How does an antibody grip a surface where oily side chains sit right beside charged ones? Covering the oily patches is favorable, but a charge cut off from water needs a new partner. That is the problem posed by the bacterial thiamine biosynthesis protein ThiS, at a site made of strands and their adjoining loops.

The target's sequence is: MDLFVNGVKETAEPCTIDQLVARKGLAPGALVVELNQQIIKQEQWSITPLKDGDRLELLSFVGGG

The starting antibody Fv is: VH: QVQLQQPGAELVKPGASVKLSCKASGYVSLLIDFHWVKQRPGRGLEWIGRILLYNGDTKYNEKFKSKATLTVDKPSSTAYMQLSSLTSEDSAVYYCARPDNAGTVGLHYWGQGTTVTVSS VL: QAVVTQESALTTSPGETVTLTCRSSTGAVTTSNYANWVQEKPDHLFTGLIGGTSNRAPGVPARFSGSLIGNKAALTITGAQTEDEAIYFCALLIGDVLVFGGGTKLTVL

The two are predicted to dock like this:
């Protein structure tokens, strides 16, 4: 499936949000996830499947600009 | 298609304050920031600061820290800038701008600007 | 206090390749400066062209490209067109502050 992550197209195997976050090596506690213009809370990541054409915006608070 | 709407003009008196608005429409992520930029005739562009729509986090150019206050209204996707203690030096066009995506520093989309005139 | 410097004016012709540069007083420009290129056309019409050094904004013509050349950020217009006559600003992130250059007036004759 094809995803858009922070505007960059990438190909991924079918997965949930938590699986994508883990694969990217991102720290969950400092991360905000927006899927298709909706904020998805961390407790919902493991039950939220990603689909072809999904748009993710990822923001980490621990990284300085 | 992202659009940033700003009022065209504000006429204000010295010593007063003015609150400028920037309403985003189209595809609007909560995880982008709004940047504010000042343009005076013949003097180029000055970055004032930025504010994150999601939580109101701000960064300011030190030159403007006592002049400008940035806020957001998340439900309406609207950024605000209040300019205080206005003088003739504050007469300028003020733009808002934003990046295309989260996680970058970008000025991809611009509002039409608000012309502030401080009358003597 | 950081200063960002651009050519004040450049002249080119339709079909020519022209490169605008953007220099920082604090040192070499790197990808950590997130160079932005913005076009100003008459009546205060601002359009973002490039962000993050080389990332073209959606809908911006492919003739616009951004890069690092030497110690500077660069905007290259490959095959300039008459509608490219404009003022071009660069902006660099230096510390926590975004700093604009003075702008380059590009004339296309």
């Amino acid at each position: 499936m094809d995803l858009f992550v922070n505007g960059v197209k990438e190909t991924a195997e079918p997965c949930t949000i938590d699986q994508l976050v883990a694969r990217k090596g991102l720290a969950p506690g400092a991360l905000v996830v927006e899927l298709n213009q909706q904020i998805i809370k961390q407790e919902q990541w493991s039950i939220t499947p990603l689909k072809d054409g999904d748009r993710l915006e990822l923001l980490s608070f621990v990284g300085g600009g | 298609q992202v659009q940033l709407q700003q009022p065209g003009a504000e006429l204000v008196k010295p010593g007063a304050s003015v609150k400028l608005s920037c309403k985003a429409s189209g595809y609007v992520s909560l995880l982008i920031d709004f940047h504010w930029v000042k343009q005076r005739p013949g003097r180029g562009l000055e970055w004032i600061g930025r504010i994150l729509l999601y939580n109101g986090d701000t960064k300011y150019n030190e030159k403007f820290k006592s002049k400008a206050t940035l806020t957001v209204d998340k439900p309406s996707s609207t950024a605000y800038m209040q300019l205080s203690s206005l003088t003739s030096e504050d007469s300028a066009v003020y733009y808002c701008a934003r990046p295309d995506n989260a996680g970058t520093v970008g000025l991809h989309y611009w509002g039409q600007g608000t012309t502030v005139t401080v009358s003597s | 206090q950081a200063v960002v410097t651009q050519e004040s004016a450049l002249t080119t012709s339709p079909g020519e390749t022209v490169t605008l540069t953007c220099r920082s007083s604090t040192g070499a420009v790197t990808t950590s400066n997130y160079a932005n290129w913005v076009q100003e056309k008459p009546d205060h019409l601002f359009t973002g062209l490039i962000g993050g050094t080389s990332n073209r904004a959606p809908g911006v013509p492919a003739r616009f490209s951004g890069s690092l050349i030497g110690n500077k950020a660069a905007l290259t217009i490959t095959g300039a067109q008459t509608e490219d006559e404009a003022i071009y600003f660069c902006a660099l992130l230096i510390g926590d502050v975004l700093v604009f250059g003075g702008g380059t007036k590009l004339t296309v004759l």

All structures here are modeled, and every verdict on binding is a prediction drawn from them, not a measurement. Antibody residues are marked HC (heavy chain) or LC (light chain), and unmarked residues belong to the target. Numbering runs sequentially along each chain, without an antibody scheme.

At the outset, HC Tyr27, Ser29, Leu30 and Leu31 in CDR-H1 meet the region around Glu34. HC Leu52 and Tyr54 in CDR-H2 cover hydrophobic residues, while HC Asn101 and Ala102 in CDR-H3 hydrogen-bond to Glu57. Each mutant is made from the baseline, the best design so far, and compared with it.

HC Y27K with HC L30H: good idea or bad idea for binding? Bad idea; predicted binding drops. In the baseline, HC Tyr27 rests against Gln37, and HC Leu30 touches Ile39 while its backbone hydrogen-bonds to Glu34. The mutant has no reliable docked position, so its new contacts are unknown. Both replacements are more polar and may cover their neighbors less well.

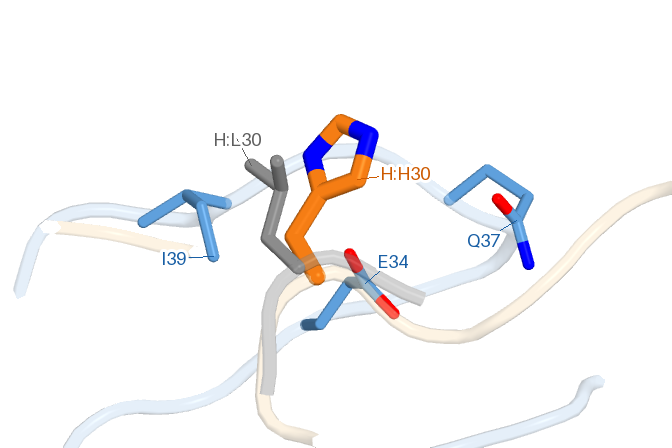
HC L30H near Glu34, Gln37 and Ile39, with the old side chain gray, the new one orange and target residues blue. Only one of the repeated predictions is pictured each time, with dashes for its possible hydrogen bonds; only those that persist from model to model count as bonds in the text.

What happens to binding with HC Y27R and HC L30P? It is predicted to fall sharply. The same contacts are at stake, and again the model cannot place the antibody with confidence. Arginine puts a charge where a ring was, while proline restricts the backbone and removes its NH, which could upset the bond to Glu34.

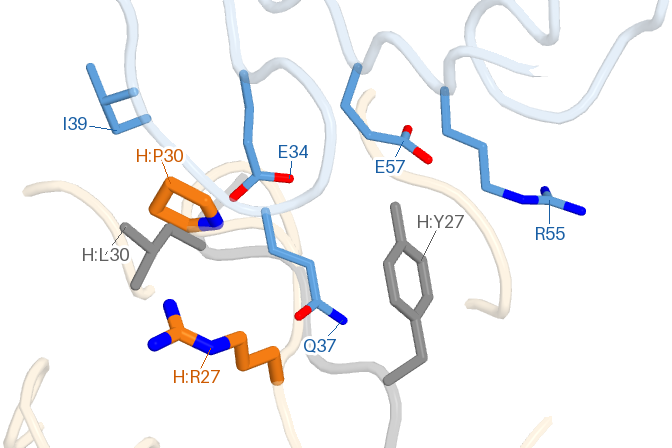
HC Y27R and L30P overlaid on the baseline pose, near Glu34, Gln37, Ile39, Arg55 and Glu57.

What is the expected effect of HC S29P plus HC L30Y? They are expected to diminish binding greatly. HC Ser29 and the backbone of HC Leu30 both hydrogen-bond to Glu34. Proline has no hydrogen-bond donor, and tyrosine needs more room than leucine. No dependable pose emerges to show which matters more.

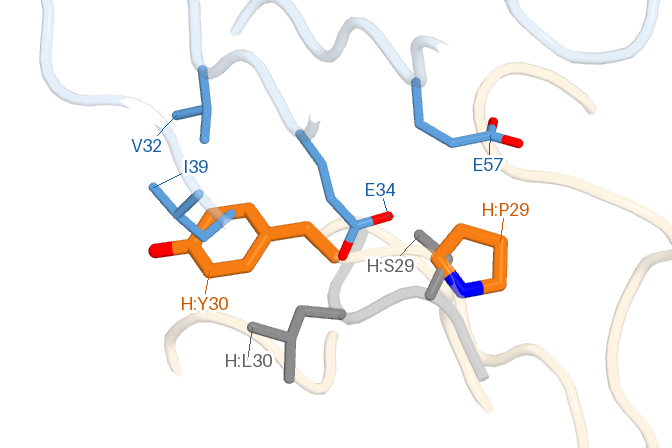
HC S29P and L30Y overlaid on the baseline pose, near Val32, Glu34, Ile39 and Glu57.

True or false: with HC Y27K and HC Y54R, does predicted binding fall below the baseline? True, and by a wide margin. HC Tyr54 normally lies against Val32, Ile39 and Phe61, a hydrophobic patch with little to offer arginine's charge. That is a plausible cost, but the ring beside Gln37 is lost too, and the mutant's placement is uncertain.

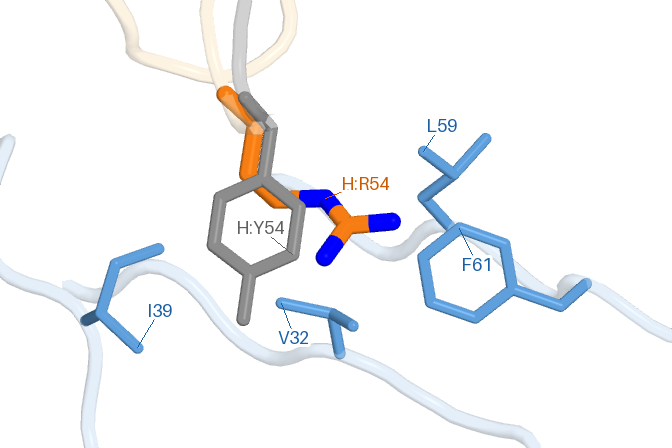
HC Y54R overlaid on the baseline pose, near Val32, Ile39, Leu59 and Phe61.

Does the mutant with HC L30F and LC Y34D bind more or less avidly? About equally, by prediction. HC Phe30 keeps the backbone bond to Glu34 but loses the contact with Ile39. LC Tyr34, in CDR-L1, only grazes Gly65, and the aspartate makes no lasting contact. This suggests that the backbone at HC 30 matters more than its reach to Ile39. The baseline stays.

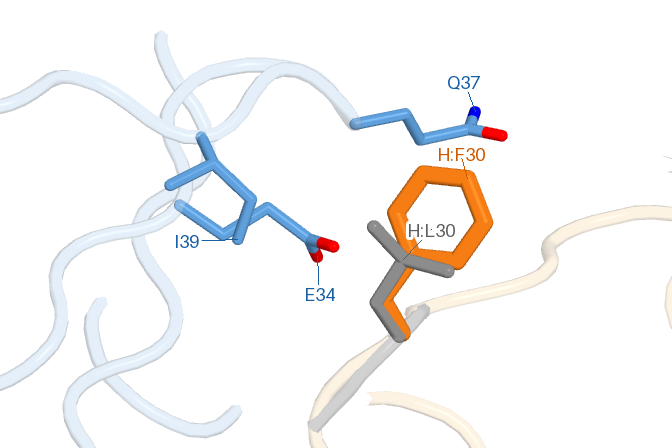
HC L30F near Glu34, Gln37 and Ile39.

Do HC D100H and HC G106E make a weaker or stronger partner? Stronger, the model suggests. Neither CDR-H3 position has a steady target contact before or after. Elsewhere, though, HC Tyr27 gains a hydrogen bond to Glu57, and HC Asn101 now nestles against that glutamate. The mutations may act indirectly through loop shape or charge, and their contributions cannot be separated. Both enter the baseline.

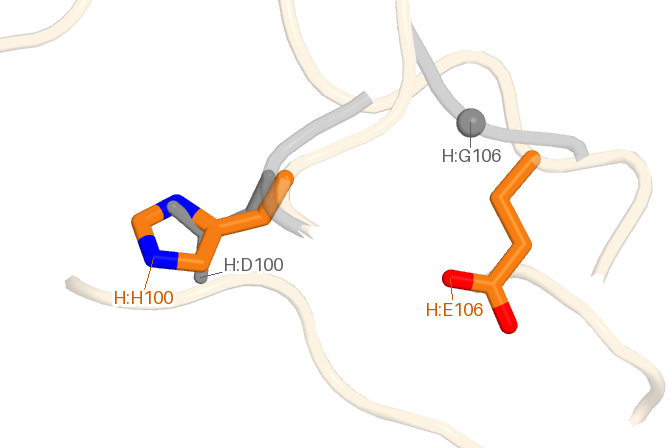
HC D100H and G106E, with no target residue close enough to draw.

Are HC L52V and LC L93G a good idea or a bad one? A bad one, as modeled binding declines. HC Leu52 sits against Leu59 and Phe61, whereas the shorter valine only brushes Leu59. Position LC 93, in CDR-L3, has no regular target contact in either form. Lost hydrophobic reach is the simplest explanation, although the glycine could also loosen its own loop.

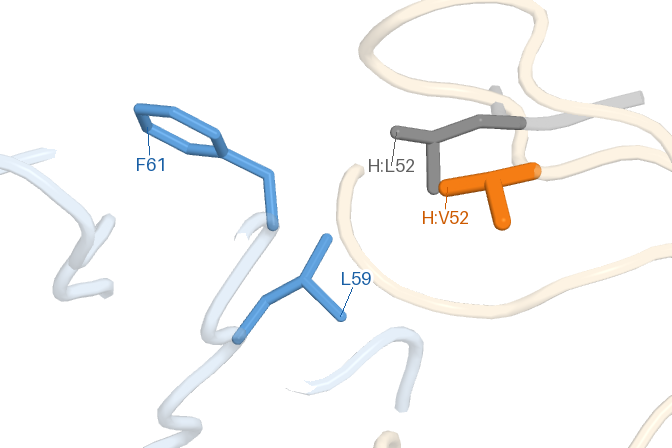
HC L52V beside Leu59 and Phe61.

Where does binding go with HC Y27F and HC S29R? Far down, in the prediction. Phenylalanine keeps the ring but lacks the hydroxyl that presumably bonds HC Tyr27 to Glu57. Arginine might seem suited to the acidic Glu34 and Glu57, but it could be too long for the place serine fills between them. The pose is too uncertain to confirm either idea.

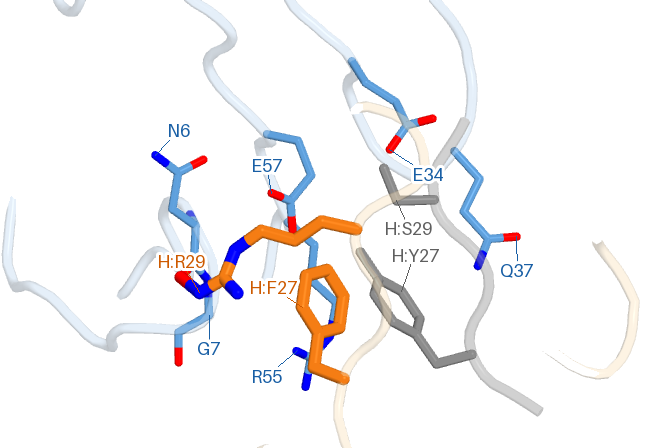
HC Y27F and S29R near Glu34, Gln37, Arg55 and Glu57.

What should we expect from HC L30F together with HC N101M? A large loss of predicted binding, with no trustworthy pose. HC Asn101 touches Asn6 and hydrogen-bonds to Glu57, while methionine brings a longer, nonpolar side chain to this polar corner. Since HC L30F is tolerated in an earlier pairing, methionine is the likelier cause, though the baseline has changed since.

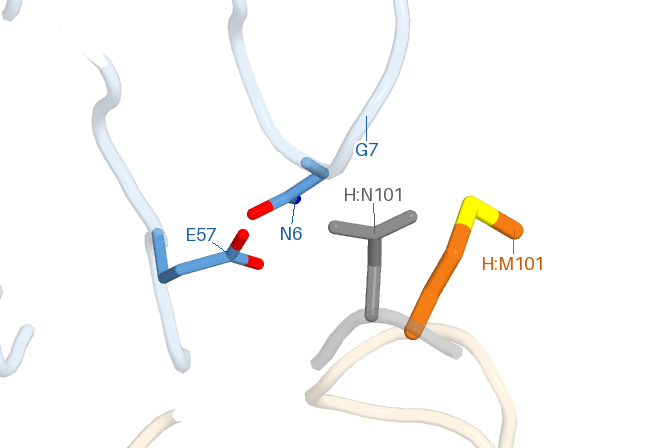
HC N101M near Asn6, Gly7 and Glu57.

True or false: do HC N101K and HC G103L lower predicted binding? True, and steeply. Lysine could in principle pair with Glu57, but it is much longer than the asparagine bonded there. HC Gly103 skims Asn6, Leu58 and Leu59, perhaps leaving no room for leucine. Crowding is a reasonable guess, but the model finds no convincing fit to inspect.

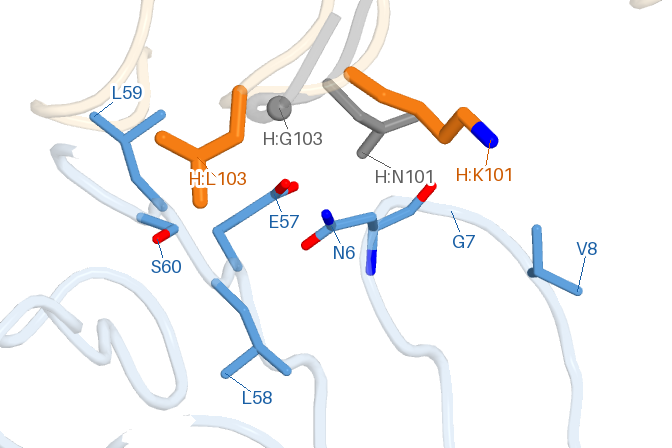
HC N101K and G103L overlaid on the baseline pose, near Asn6, Glu57, Leu58 and Leu59.

Is the target held more or less avidly with HC Y27K and HC Y54M? Much less avidly, the model predicts, and the docking becomes unreliable. HC Tyr27 now contacts both Gln37 and Glu57, while HC Tyr54 covers Val32 and Ile39. Methionine stays hydrophobic but lacks a flat, rigid face. With both rings gone, neither loss can be singled out.

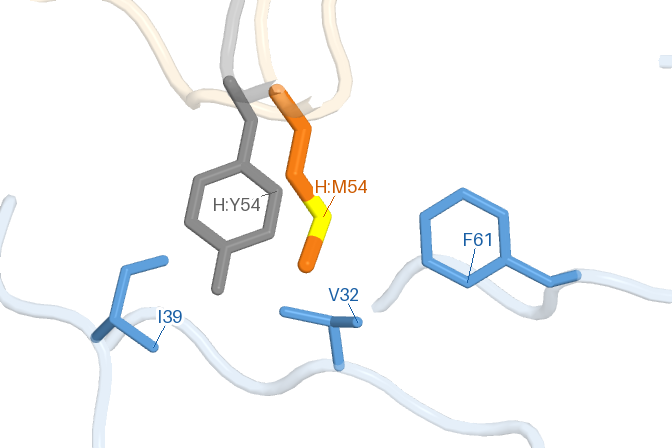
HC Y54M overlaid on the baseline pose, near Val32, Ile39 and Phe61.

Is the mutant with HC Y54H and LC D96P a weaker or stronger partner? Far weaker, as computed, with no clear pose. Histidine's ring is smaller and more polar than tyrosine's, so it may cover Val32 and Ile39 poorly. LC Asp96 makes only glancing contact with Gly64, but proline there could reshape CDR-L3.

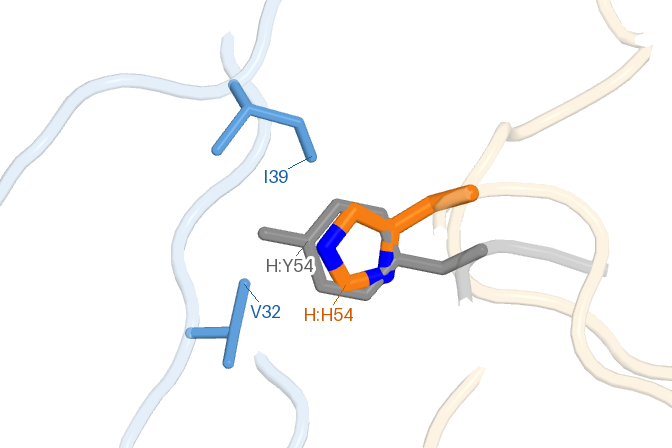
HC Y54H beside Val32 and Ile39.

HC L53G with HC N101G: good idea or bad? Good; predicted affinity rises. Position HC 53 has no steady target contact before or after. HC Gly101 gives up asparagine's hydrogen bond to Glu57 and only brushes Asn6, Gly7 and Glu57. Meanwhile, HC Tyr27 settles against Arg55 and Glu57, HC Ile32 reaches Glu57, and HC Leu30 leaves Ile39. Removing bulk may let the loops reseat, though neither glycine can take the credit alone. Both are carried forward.

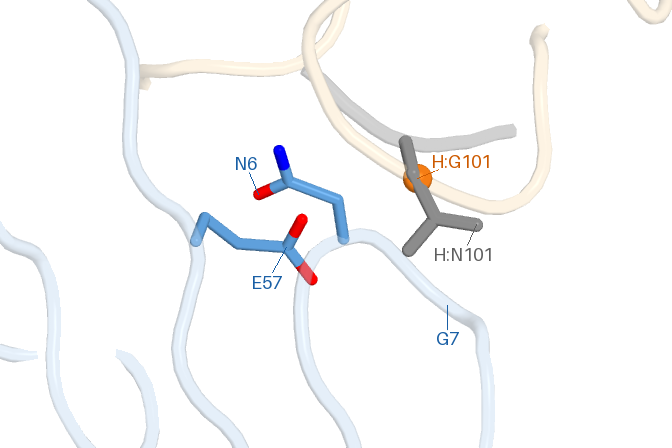
HC N101G near Asn6, Gly7 and Glu57.

What becomes of binding with HC V28Y and HC L31H? Predicted binding plunges, and the antibody's position is unresolved. HC Val28 hydrogen-bonds to Gln37 through its backbone, and HC Leu31 fits among Val32, Glu34, Glu57 and Leu59. A polar, flat histidine probably fills that central spot badly, and the bulky tyrosine may disturb the loop as well.

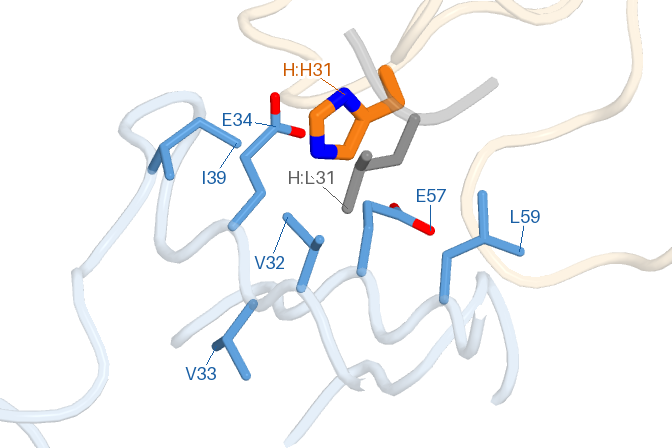
HC L31H overlaid on the baseline pose, near Val32, Glu34, Glu57 and Leu59.

What effect is expected from HC Y27R and HC I32V? They are expected to weaken binding severely. Where HC Tyr27 touches Gln37, Arg55 and Glu57, the new arginine lies against Arg55, putting positive charges together. The hydrogen bond to Glu57 disappears, HC Val32 loses isoleucine's contact with that residue, and the pose shifts. Repulsion probably contributes, and might also affect the earlier lysine and arginine mutants at HC 27.

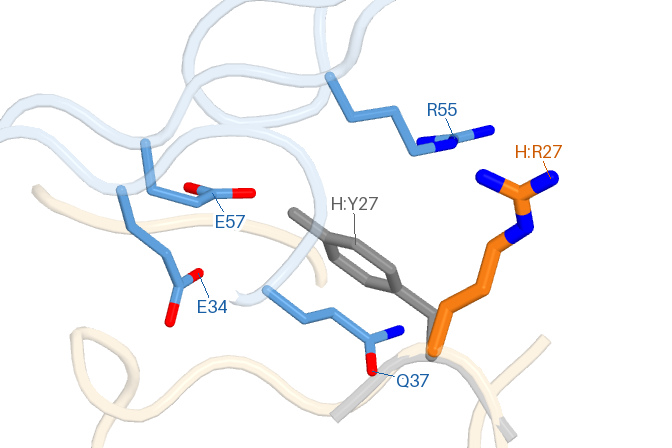
HC Y27R near Glu34, Gln37, Arg55 and Glu57.

True or false: with HC G101N and HC E106I, is predicted binding below the baseline? True, far below, with no credible pose. Asparagine returns beside Asn6, Gly7 and Glu57, where earlier baselines accommodate it, while HC Glu106 has no steady target contact to lose. The contacts do not explain so large a drop, which may arise within CDR-H3 itself.

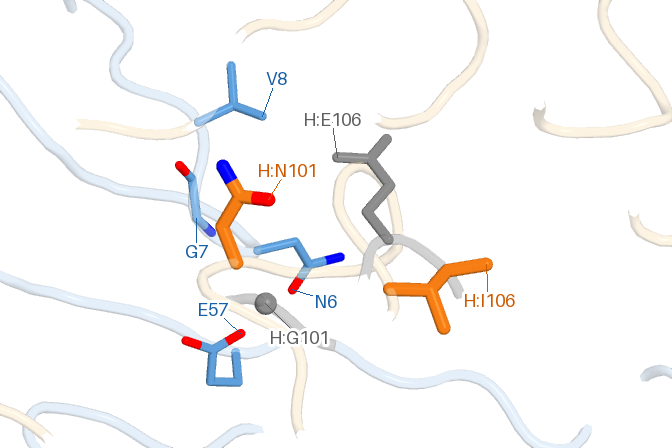
HC G101N and E106I overlaid on the baseline pose, with Asn6, Gly7, Val8 and Glu57.

Do HC L30A and HC Y54N make binding more or less avid? Much less avid, by prediction, and the pose is in doubt. HC Leu30 now engages only through its backbone bond to Glu34, which alanine could keep. The small, polar asparagine, however, can hardly replace HC Tyr54 across Val32, Ile39 and Phe61, making it the stronger suspect.

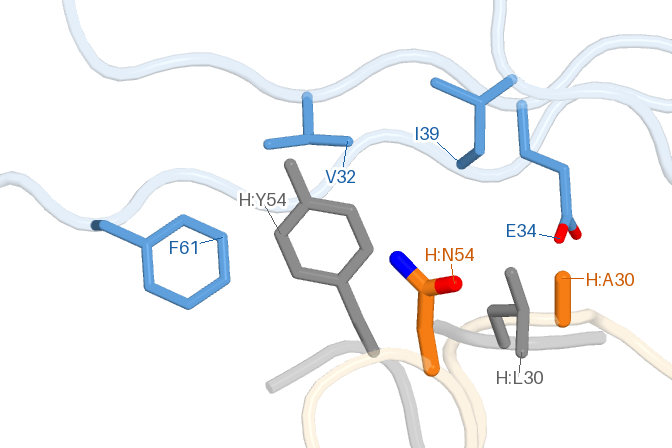
HC L30A and Y54N overlaid on the baseline pose, near Val32, Glu34, Ile39 and Phe61.

The best design therefore carries HC L53G, D100H, N101G and G106E, with the light chain unchanged. It is predicted to bind far better than the start, though its modeled interface is only moderately certain. In it, HC His100 also touches Gly7.

Its sequence is: VH: QVQLQQPGAELVKPGASVKLSCKASGYVSLLIDFHWVKQRPGRGLEWIGRILGYNGDTKYNEKFKSKATLTVDKPSSTAYMQLSSLTSEDSAVYYCARPHGAGTVELHYWGQGTTVTVSS VL: QAVVTQESALTTSPGETVTLTCRSSTGAVTTSNYANWVQEKPDHLFTGLIGGTSNRAPGVPARFSGSLIGNKAALTITGAQTEDEAIYFCALLIGDVLVFGGGTKLTVL

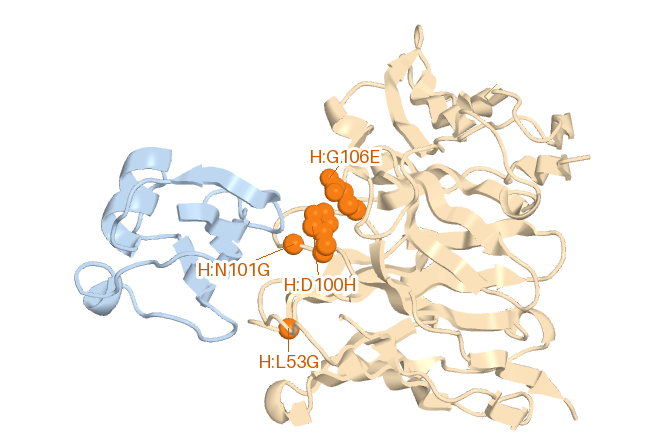
The final complex, with the target pale blue, the binder pale orange and side chains that differ from the start as orange spheres.

So what does this target want? Because the mutations come in pairs, the lessons are inferences. The predictions favor a heavy-chain interface with tyrosine at HC 27, lying against Gln37 and Arg55 and hydrogen-bonding to Glu57. They favor serine at HC 29 for Glu34, plus backbone bonds from HC 28 to Gln37, HC 30 to Glu34 and HC 102 to Glu57. The hydrophobic surface suits leucines at HC 31 and 52 and tyrosine at HC 54, with isoleucine at HC 32 reaching Glu57.

Around these contacts, the predictions favor glycines at HC 53 and 101, and histidine at HC 100 together with glutamate at HC 106. They disfavor positive charge beside Arg55, proline at HC 29 or 30, long side chains at HC 101 or 103, and smaller or more polar replacements over Val32, Ile39, Leu59 and Phe61.